Reworking a minibinder against a RelE/ParE family toxin

The target was a type II toxin-antitoxin system RelE/ParE family toxin from Collinsella tanakaei, possibly a single domain of it: MSWKVRASAAFWATVRPFKMAYPEREYLAIIKTIREAITELEQYGCVRETGWSEHRLAESPFDDGNHFEFHIHDDDVLVVYFKRTSNRTIRMVGVYSHSTIPSN

The starting design was an 85-residue minibinder: LSREEREYLRGNKKAADALEVRLIDLFHELERMIEEGASRRALLRKLREIKETFEMFLVAATDPSWRYERRVIRAEIRAIDALIN

Predicted complex (target, then binder):
């Protein structure tokens, strides 16, 4: 069964800093991979082929049991999403590096 | 929103679930309208519909599991207000 995925302007704003951190070709590849991952999330509710090391996050501010992280591109591009199983929706939360991922 | 609508919505998890799905559908609709070149008047009407749906969602989605959604949605209401005003 399919999932409805929301990627708001706030989500895409977290991708913009990668434009300065990577050559243009790699930045465009990161964006393409994120779009492919969104398609997988719509189809399966989880990432299968577009990223790796998908896991549930356990630390604040992502400690509600519904936040997930996976890696794309290299080991330092981290994608976080929120999954609500009750209505089969996914909210794309943000894209980070290990140095920028929110923590409390 | 009428008093009766607020009372029906307040804390109603099933309504919150349905409204979240509706919000996603409304954003996809807005994206299609932009791609198709819809008039400024039509886009503003859709934005008002989205804002009203956000406001209903905020009344319904009181459970702590909605904390991040409420924060994001309040910011999006402010952005819509800036566009309308």

The site was a stretch of the target's strands carrying the basic residues K4, R6, R84 and R91, along with T89 and a loop containing S86 and N87. All structures and outcomes here were predicted by computer from the modelled interface, and none was measured.

On helix 2 of the starting binder, D17 and E20 met the target's loop, V21, I24 and F27 provided nonpolar packing, and D25 paired with target K4. On helix 4, S65, W66, Y68, E69 and E76 faced the target's arginines. Each round altered the best design so far.

Round 1 tried D17T, which ranked worse. Binder D17 had hydrogen bonded to target S86, rested against N87 and made a backbone hydrogen bond with it. Threonine kept only the backbone bond, so its neutral, branched side chain was probably a poorer match for this polar loop. Elsewhere, binder E69 switched its salt bridge from target R84 to R6. Aspartate was retained.

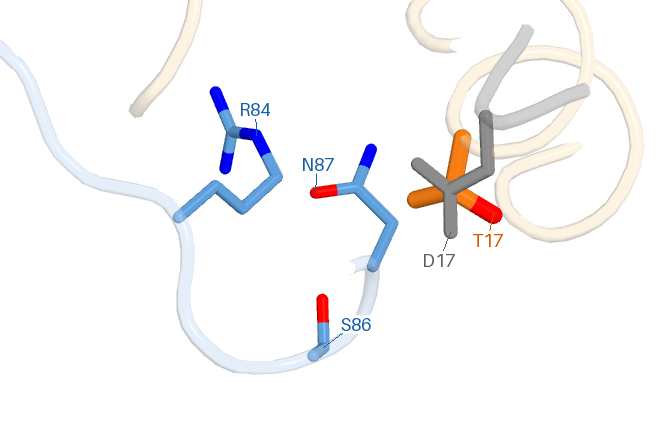
Binder D17T, with the old side chain in gray, the new one in orange and target R84, S86 and N87 in blue. In every panel, a dashed line is a polar contact in that particular model; the description keeps to bonds found in a majority of the models.

In round 2, D25E was predicted to impair binding. The binder's aspartate had formed a salt bridge with target K4, whereas glutamate hardly met the lysine, and binder E69 also lost its bridge to target R84. Since the charge was unchanged, the extra methylene presumably put the carboxylate in a less useful place. The starting design stood.

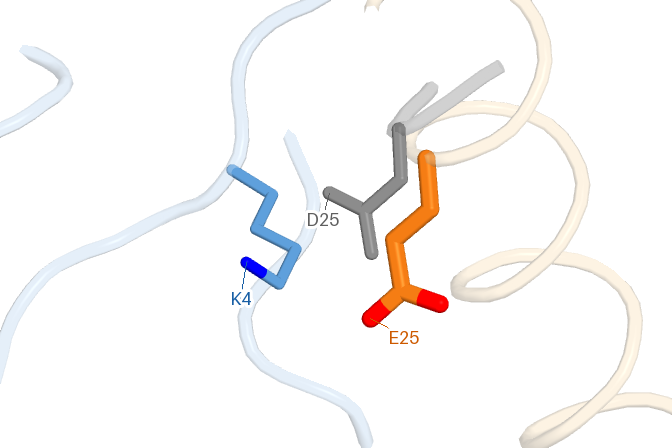
Binder D25E beside target K4.

D25G followed in round 3 and ranked far worse. The binder could no longer be placed on the target with confidence, so there were no new contacts to read. Glycine offered nothing to pair with target K4, and its flexibility may also have destabilized helix 2. It was dropped.

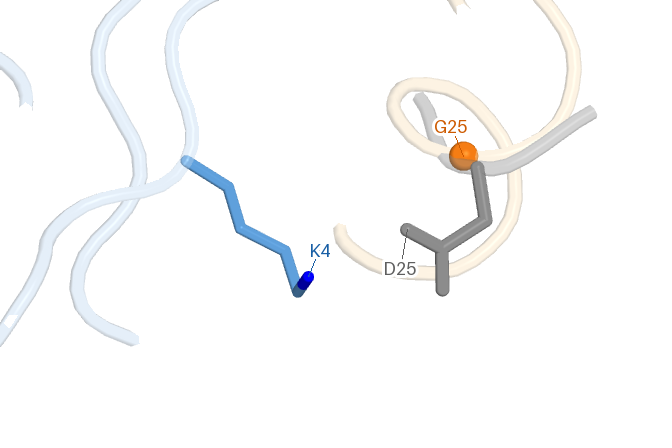
The D25G substitution in the binder, with target K4.

Round 4 combined I24Y+V72Y, and the pair was predicted to be deleterious. Binder I24 had nestled among target K4, R6 and T89. Tyrosine kept those neighbors, reached V5 and I90, and hydrogen bonded to the I90 backbone. On helix 4, binder V72 had only grazed target R6, while Y72 hydrogen bonded to it and lay against both R6 and R91. These added contacts did not explain the decline, and neither substitution could be blamed alone. Both were discarded.

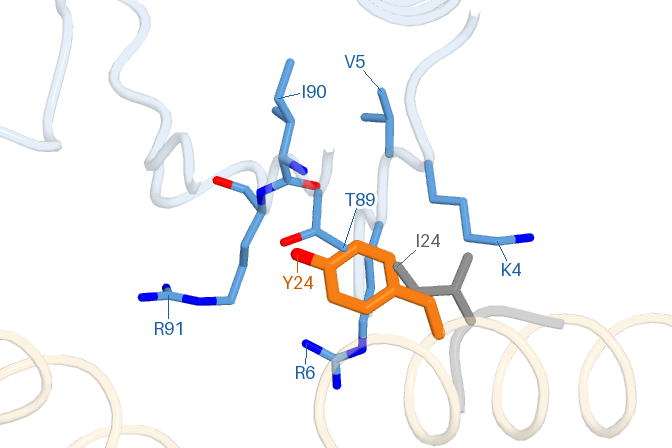
Binder I24Y among target K4, V5, R6, T89, I90 and R91.

R67K, in round 5, was predicted to be neutral. Neither arginine nor lysine at this helix 4 position held a lasting contact with the target, and both were long and positive, so the interface probably saw little difference. The binder kept R67.

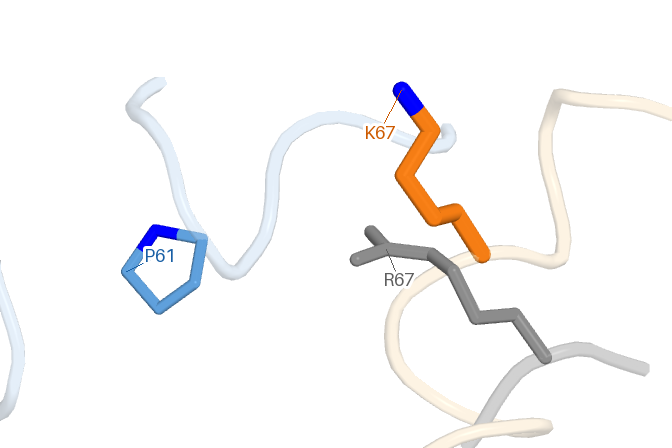
Binder R67K, shown with target P61.

Round 6 introduced I24K, which was predicted to be severely damaging. No reliable docked arrangement emerged. Binder I24 had sat against target K4, R6 and T89, and the hydrocarbon stems of lysine and arginine make reasonable partners for a nonpolar side chain. A lysine there likely spoiled that packing while bringing positive charge into an already positive patch. Isoleucine stayed.

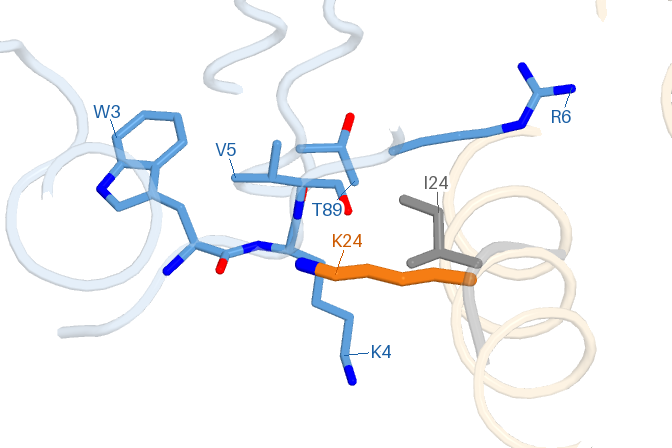
Binder I24K overlaid on the earlier design's pose, with target W3, K4, V5, R6 and T89.

With E20Q in round 7, the design ranked far better. Binder E20 had formed a salt bridge with target R84, hydrogen bonded to N87 and T89, and leaned on T89. Glutamine kept just the hydrogen bonds. Around it, binder D17 picked up a bridge to target R84 as E69 lost its own, and binder W66 and V72 gained packing against target F82 and R91, respectively.

One plausible reading was that the acids around target R84 had been crowded, and that a neutral amide supplied the hydrogen bonds with less repulsion and a lower cost of shedding water. The E20Q variant became the best design so far.

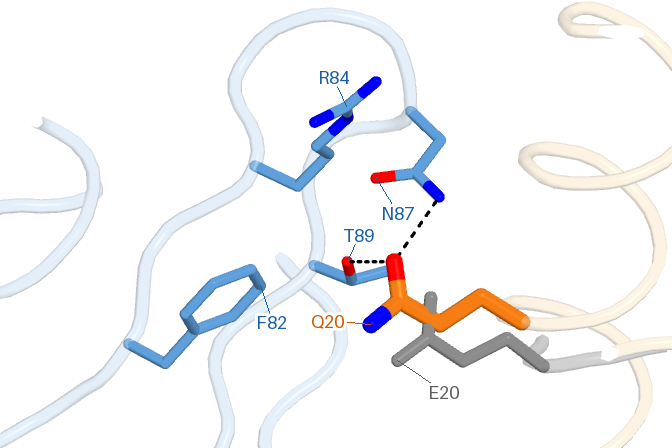
Binder E20Q with target F82, R84, N87 and T89.

Round 8 applied I24G+Y68D to that design and ranked far worse. Glycine gave up the packing of binder I24, leaving only a faint touch on target K4 and V5. Binder Y68, which in this design lay against target P61, F62 and H67, became an aspartate close to the likewise negative target D64. The binder shifted on the target, and its D17 lost hold of target R84 and S86 while its S65 lost a hydrogen bond to R84. Lost packing and charge repulsion could both have contributed, and the pair was rejected.

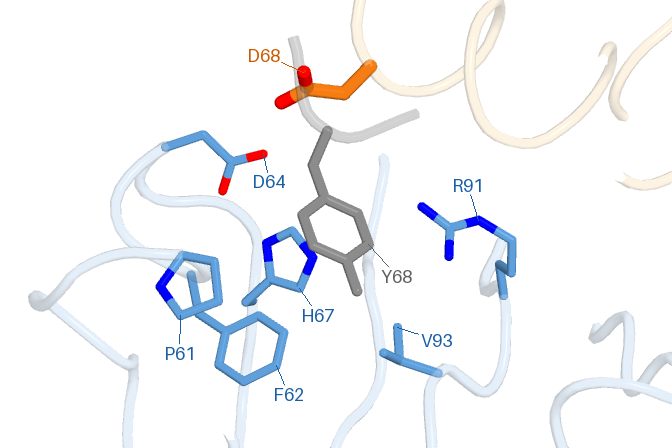
Binder Y68D near target P61, F62, D64, H67, R91 and V93.

In round 9, T62P was predicted to impair binding sharply. This binder loop position had no persistent contact with the target as either residue. Just downstream, however, binder S65 lost a hydrogen bond to target R84, and binder E69 stopped packing against target R91. Proline restricts the backbone and lacks an amide hydrogen, so it may have distorted the approach into helix 4. Threonine remained.

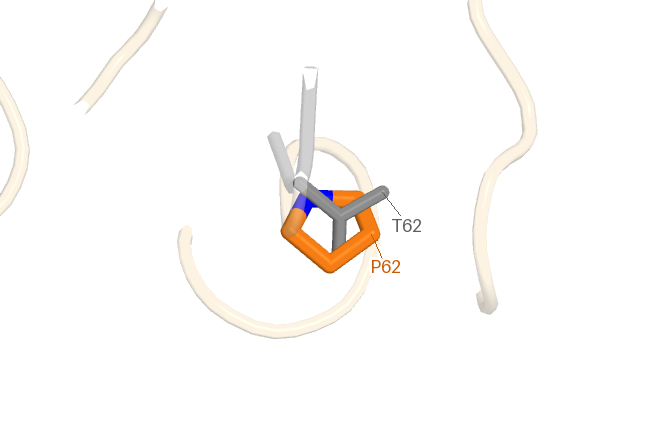
Binder T62P, with no target residue near enough to draw.

V21I made no appreciable difference to the ranking in round 10. Isoleucine touched target K4 and N87 just as the binder's valine had, although the bridge from binder D17 to target R84 disappeared. The position seemed to have room for an extra carbon without gaining from it, and V21 was kept.

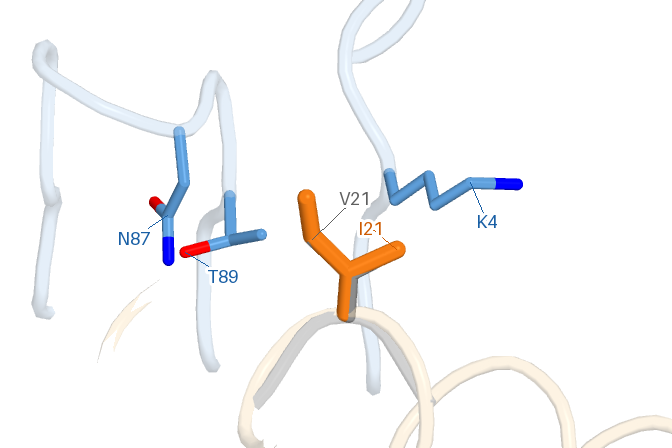
Binder V21I alongside target K4, N87 and T89.

Round 11 tested D25K, which was predicted to be strongly deleterious. The salt bridge partner of target K4 became another lysine, and the prediction gave no trustworthy placement for the binder. Repulsion was a likely factor, though glycine had also fared very badly here, so losing the aspartate may have been enough. The substitution was not kept.

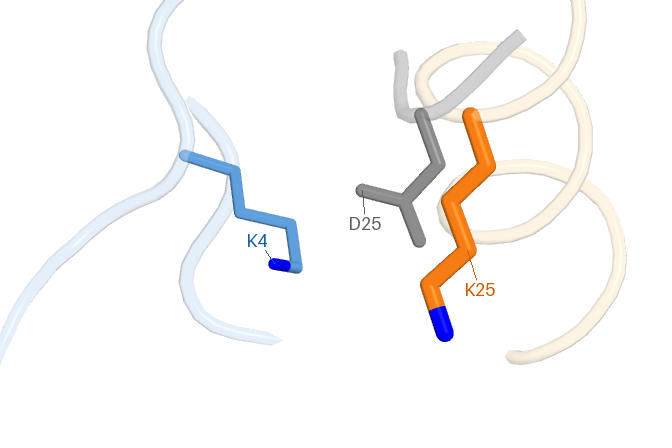
Binder D25K and target K4.

Round 12 brought in R67I+V72E, which ranked better. In the best design so far, binder R67 had a salt bridge to target D63, and isoleucine gave that up without a stable contact in return. Binder position 72 traded valine's packing against target R91 for a glutamate that touched and hydrogen bonded to target S8. On helix 2, binder E31 gained a bridge to target R6, while D17 and Q20 settled against target S86 and T89. Binder D17 lost its bridge to target R84, and W66 and Y68 came away from target F82 and P61.

Both substitutions made the binder more negative, which may have suited this basic surface, but their contributions could not be separated. They were carried forward together with E20Q.

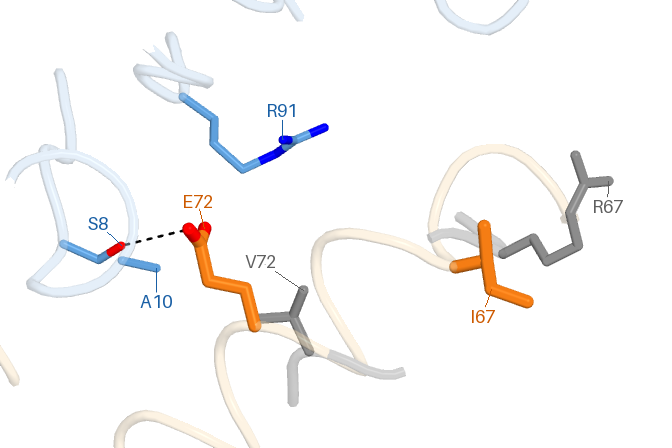
Binder R67I+V72E, with the old binder overlaid on the new pose and target S8, A10 and R91 drawn.

D17E+I24Y, in round 13, was predicted to be tolerated, with no real gain. Binder E17 preserved the hydrogen bonds to target S86 and N87, though it no longer packed against S86. Binder Y24 covered target K4, R6 and T89 as isoleucine had. A hydrogen bond appeared between binder H28 and target R6, and one between binder S65 and target R84 vanished. Tyrosine could evidently fit at position 24 in this combination, but neither substitution was adopted.

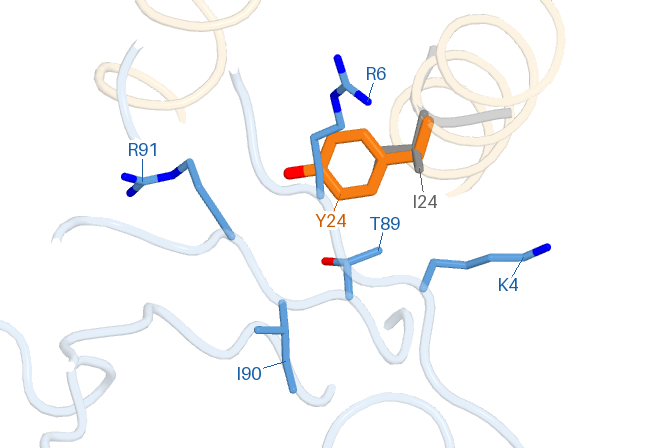
Binder I24Y with target K4, R6, T89, I90 and R91.

In round 14, D25S+Y68F ranked far worse. The modelled complex was too uncertain to show what either new residue did. Beforehand, binder D25 had bridged to target K4, while Y68 only brushed target R91. Given the earlier results at position 25, losing the carboxylate was the likelier cause, although Y68F was never tried alone. The best design so far was unchanged.

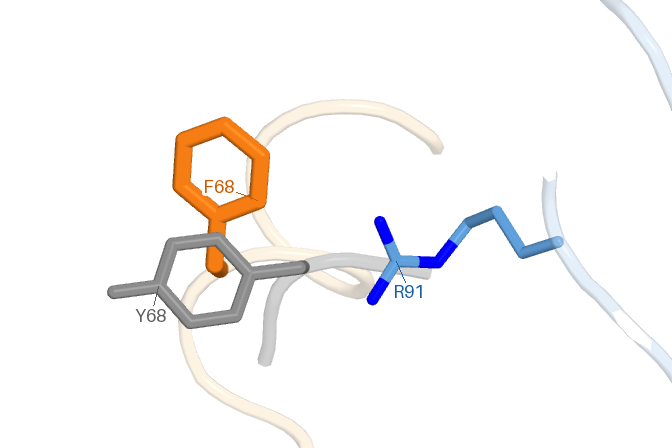
Binder Y68F superimposed on the earlier design's pose, with target R91.

Round 15 made the substitution E31K, and it was predicted to be damaging. Binder E31 had formed a salt bridge with target R6, and lysine found no regular partner. Binder I24 and F27 also lost their packing against that arginine, suggesting that the glutamate had helped hold it where those nonpolar side chains could reach it. E31 stayed.

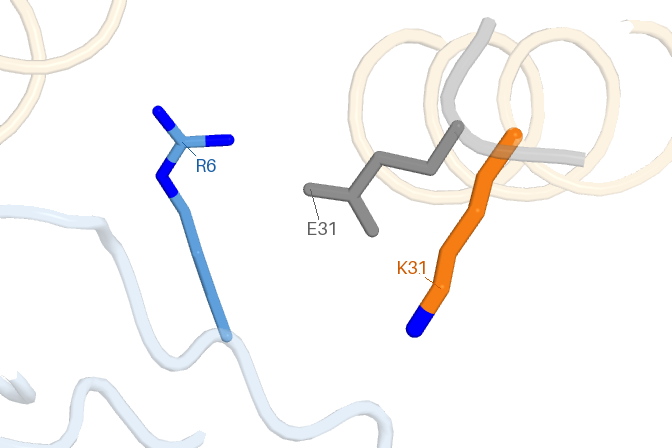
Binder E31K with target R6.

I80F, in round 16, was predicted to improve binding. Binder I80, on helix 4, had made no consistent contact, and phenylalanine only skimmed target R6, so direct contact explained little. Elsewhere, binder E76 gained a salt bridge to target R91, and binder Y68 and D25 added packing against target F82 and K4. The bridge from binder E69 to target R84 and the hydrogen bond from binder E72 to target S8 were lost. The larger ring may have adjusted how helix 4 sat on the strands. I80F joined the best design so far.

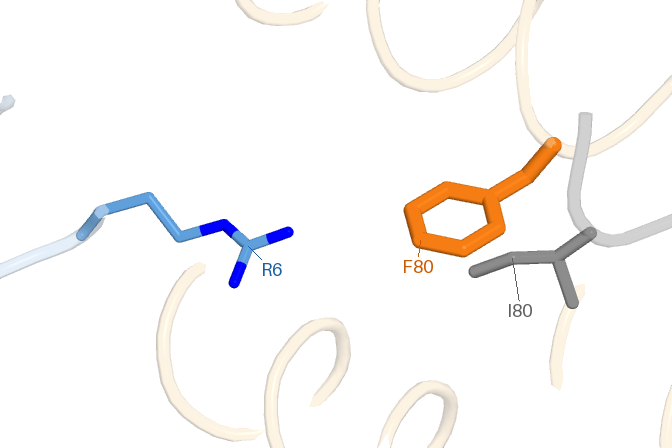
Binder I80F near target R6.

Round 17 tried I24L, which ranked about level. The binder's leucine lay against target K4, R6 and T89, just as isoleucine had, suggesting that nonpolar bulk mattered more here than the exact branching. I24 was left in place.

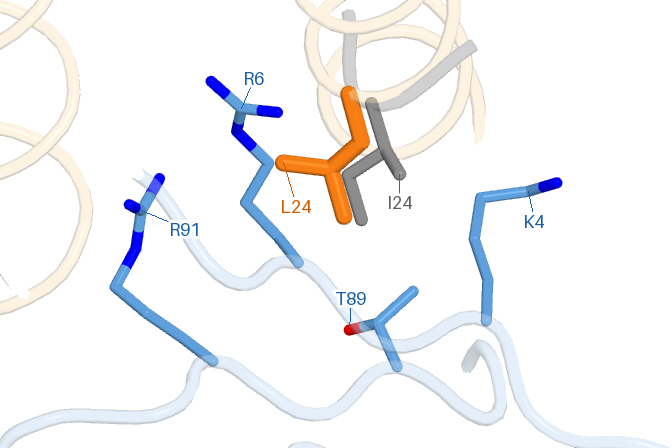
Binder I24L among target K4, R6, T89 and R91.

In round 18, V21A+E76I was predicted to be highly deleterious. No dependable binding geometry was found. Binder V21 had rested against target K4 and N87, and binder E76 had bridged to both target R6 and R91 while touching S8. Alanine offered less packing surface and isoleucine could form no salt bridge, so both helices may have lost some grip, in unknown proportions. Neither substitution was kept.

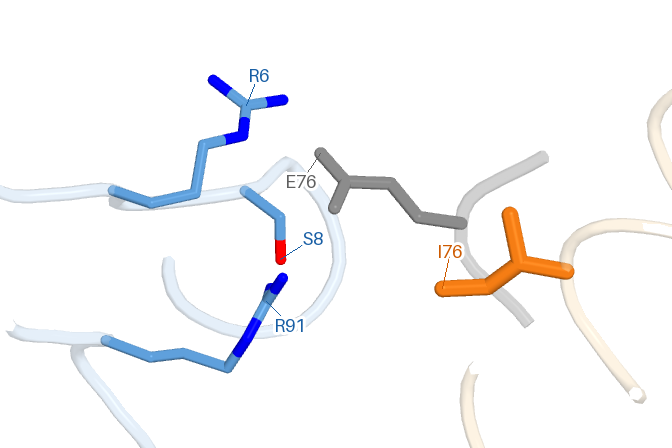
Binder E76I placed on the earlier design's pose, with target R6, S8 and R91.

The best design overall came from round 16 and carried E20Q+R67I+V72E+I80F. It ranked far better than the start, and its interface was predicted with confidence.

Its sequence was: LSREEREYLRGNKKAADALQVRLIDLFHELERMIEEGASRRALLRKLREIKETFEMFLVAATDPSWIYERREIRAEIRAFDALIN

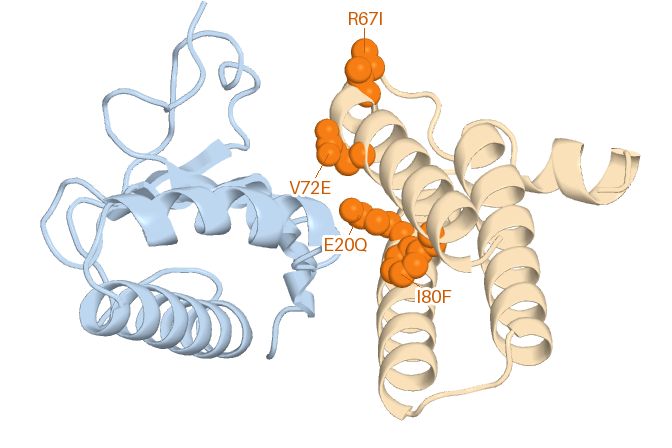
The whole final complex, with the target in pale blue, the binder in pale orange and the side chains changed by E20Q+R67I+V72E+I80F as orange spheres.

Overall, the predictions favored a binder that met this target's basic side chains with well-placed acids and nonpolar packing. On binder helix 2, the clearest preference was aspartate at 25, opposite target K4, where even glutamate ranked worse. Glutamate was favored over lysine at 31, opposite target R6. Binder position 24 called for a sizeable uncharged residue against target K4, R6 and T89: isoleucine or leucine, with tyrosine tolerated in one combination. Valine and isoleucine served equally at 21. Toward the target's loop, the predictions favored an acid at binder position 17 that could hydrogen bond to target S86, and strongly favored glutamine over glutamate at 20, facing target N87 and T89.

On helix 4, the favored binder set S65 and W66 against target R84, Y68 against target H67, F82 and R91, and E69, E72 and E76 around target R91, with E76 also reaching R6. The evidence for binder Y68, E72 and E76, as for I67, came from paired substitutions, while phenylalanine at 80 helped on its own. The predictions argued against lysine at binder positions 24, 25 or 31, against stripping away the side chain at 25 and probably at 24, and against proline at 62 in the loop before helix 4.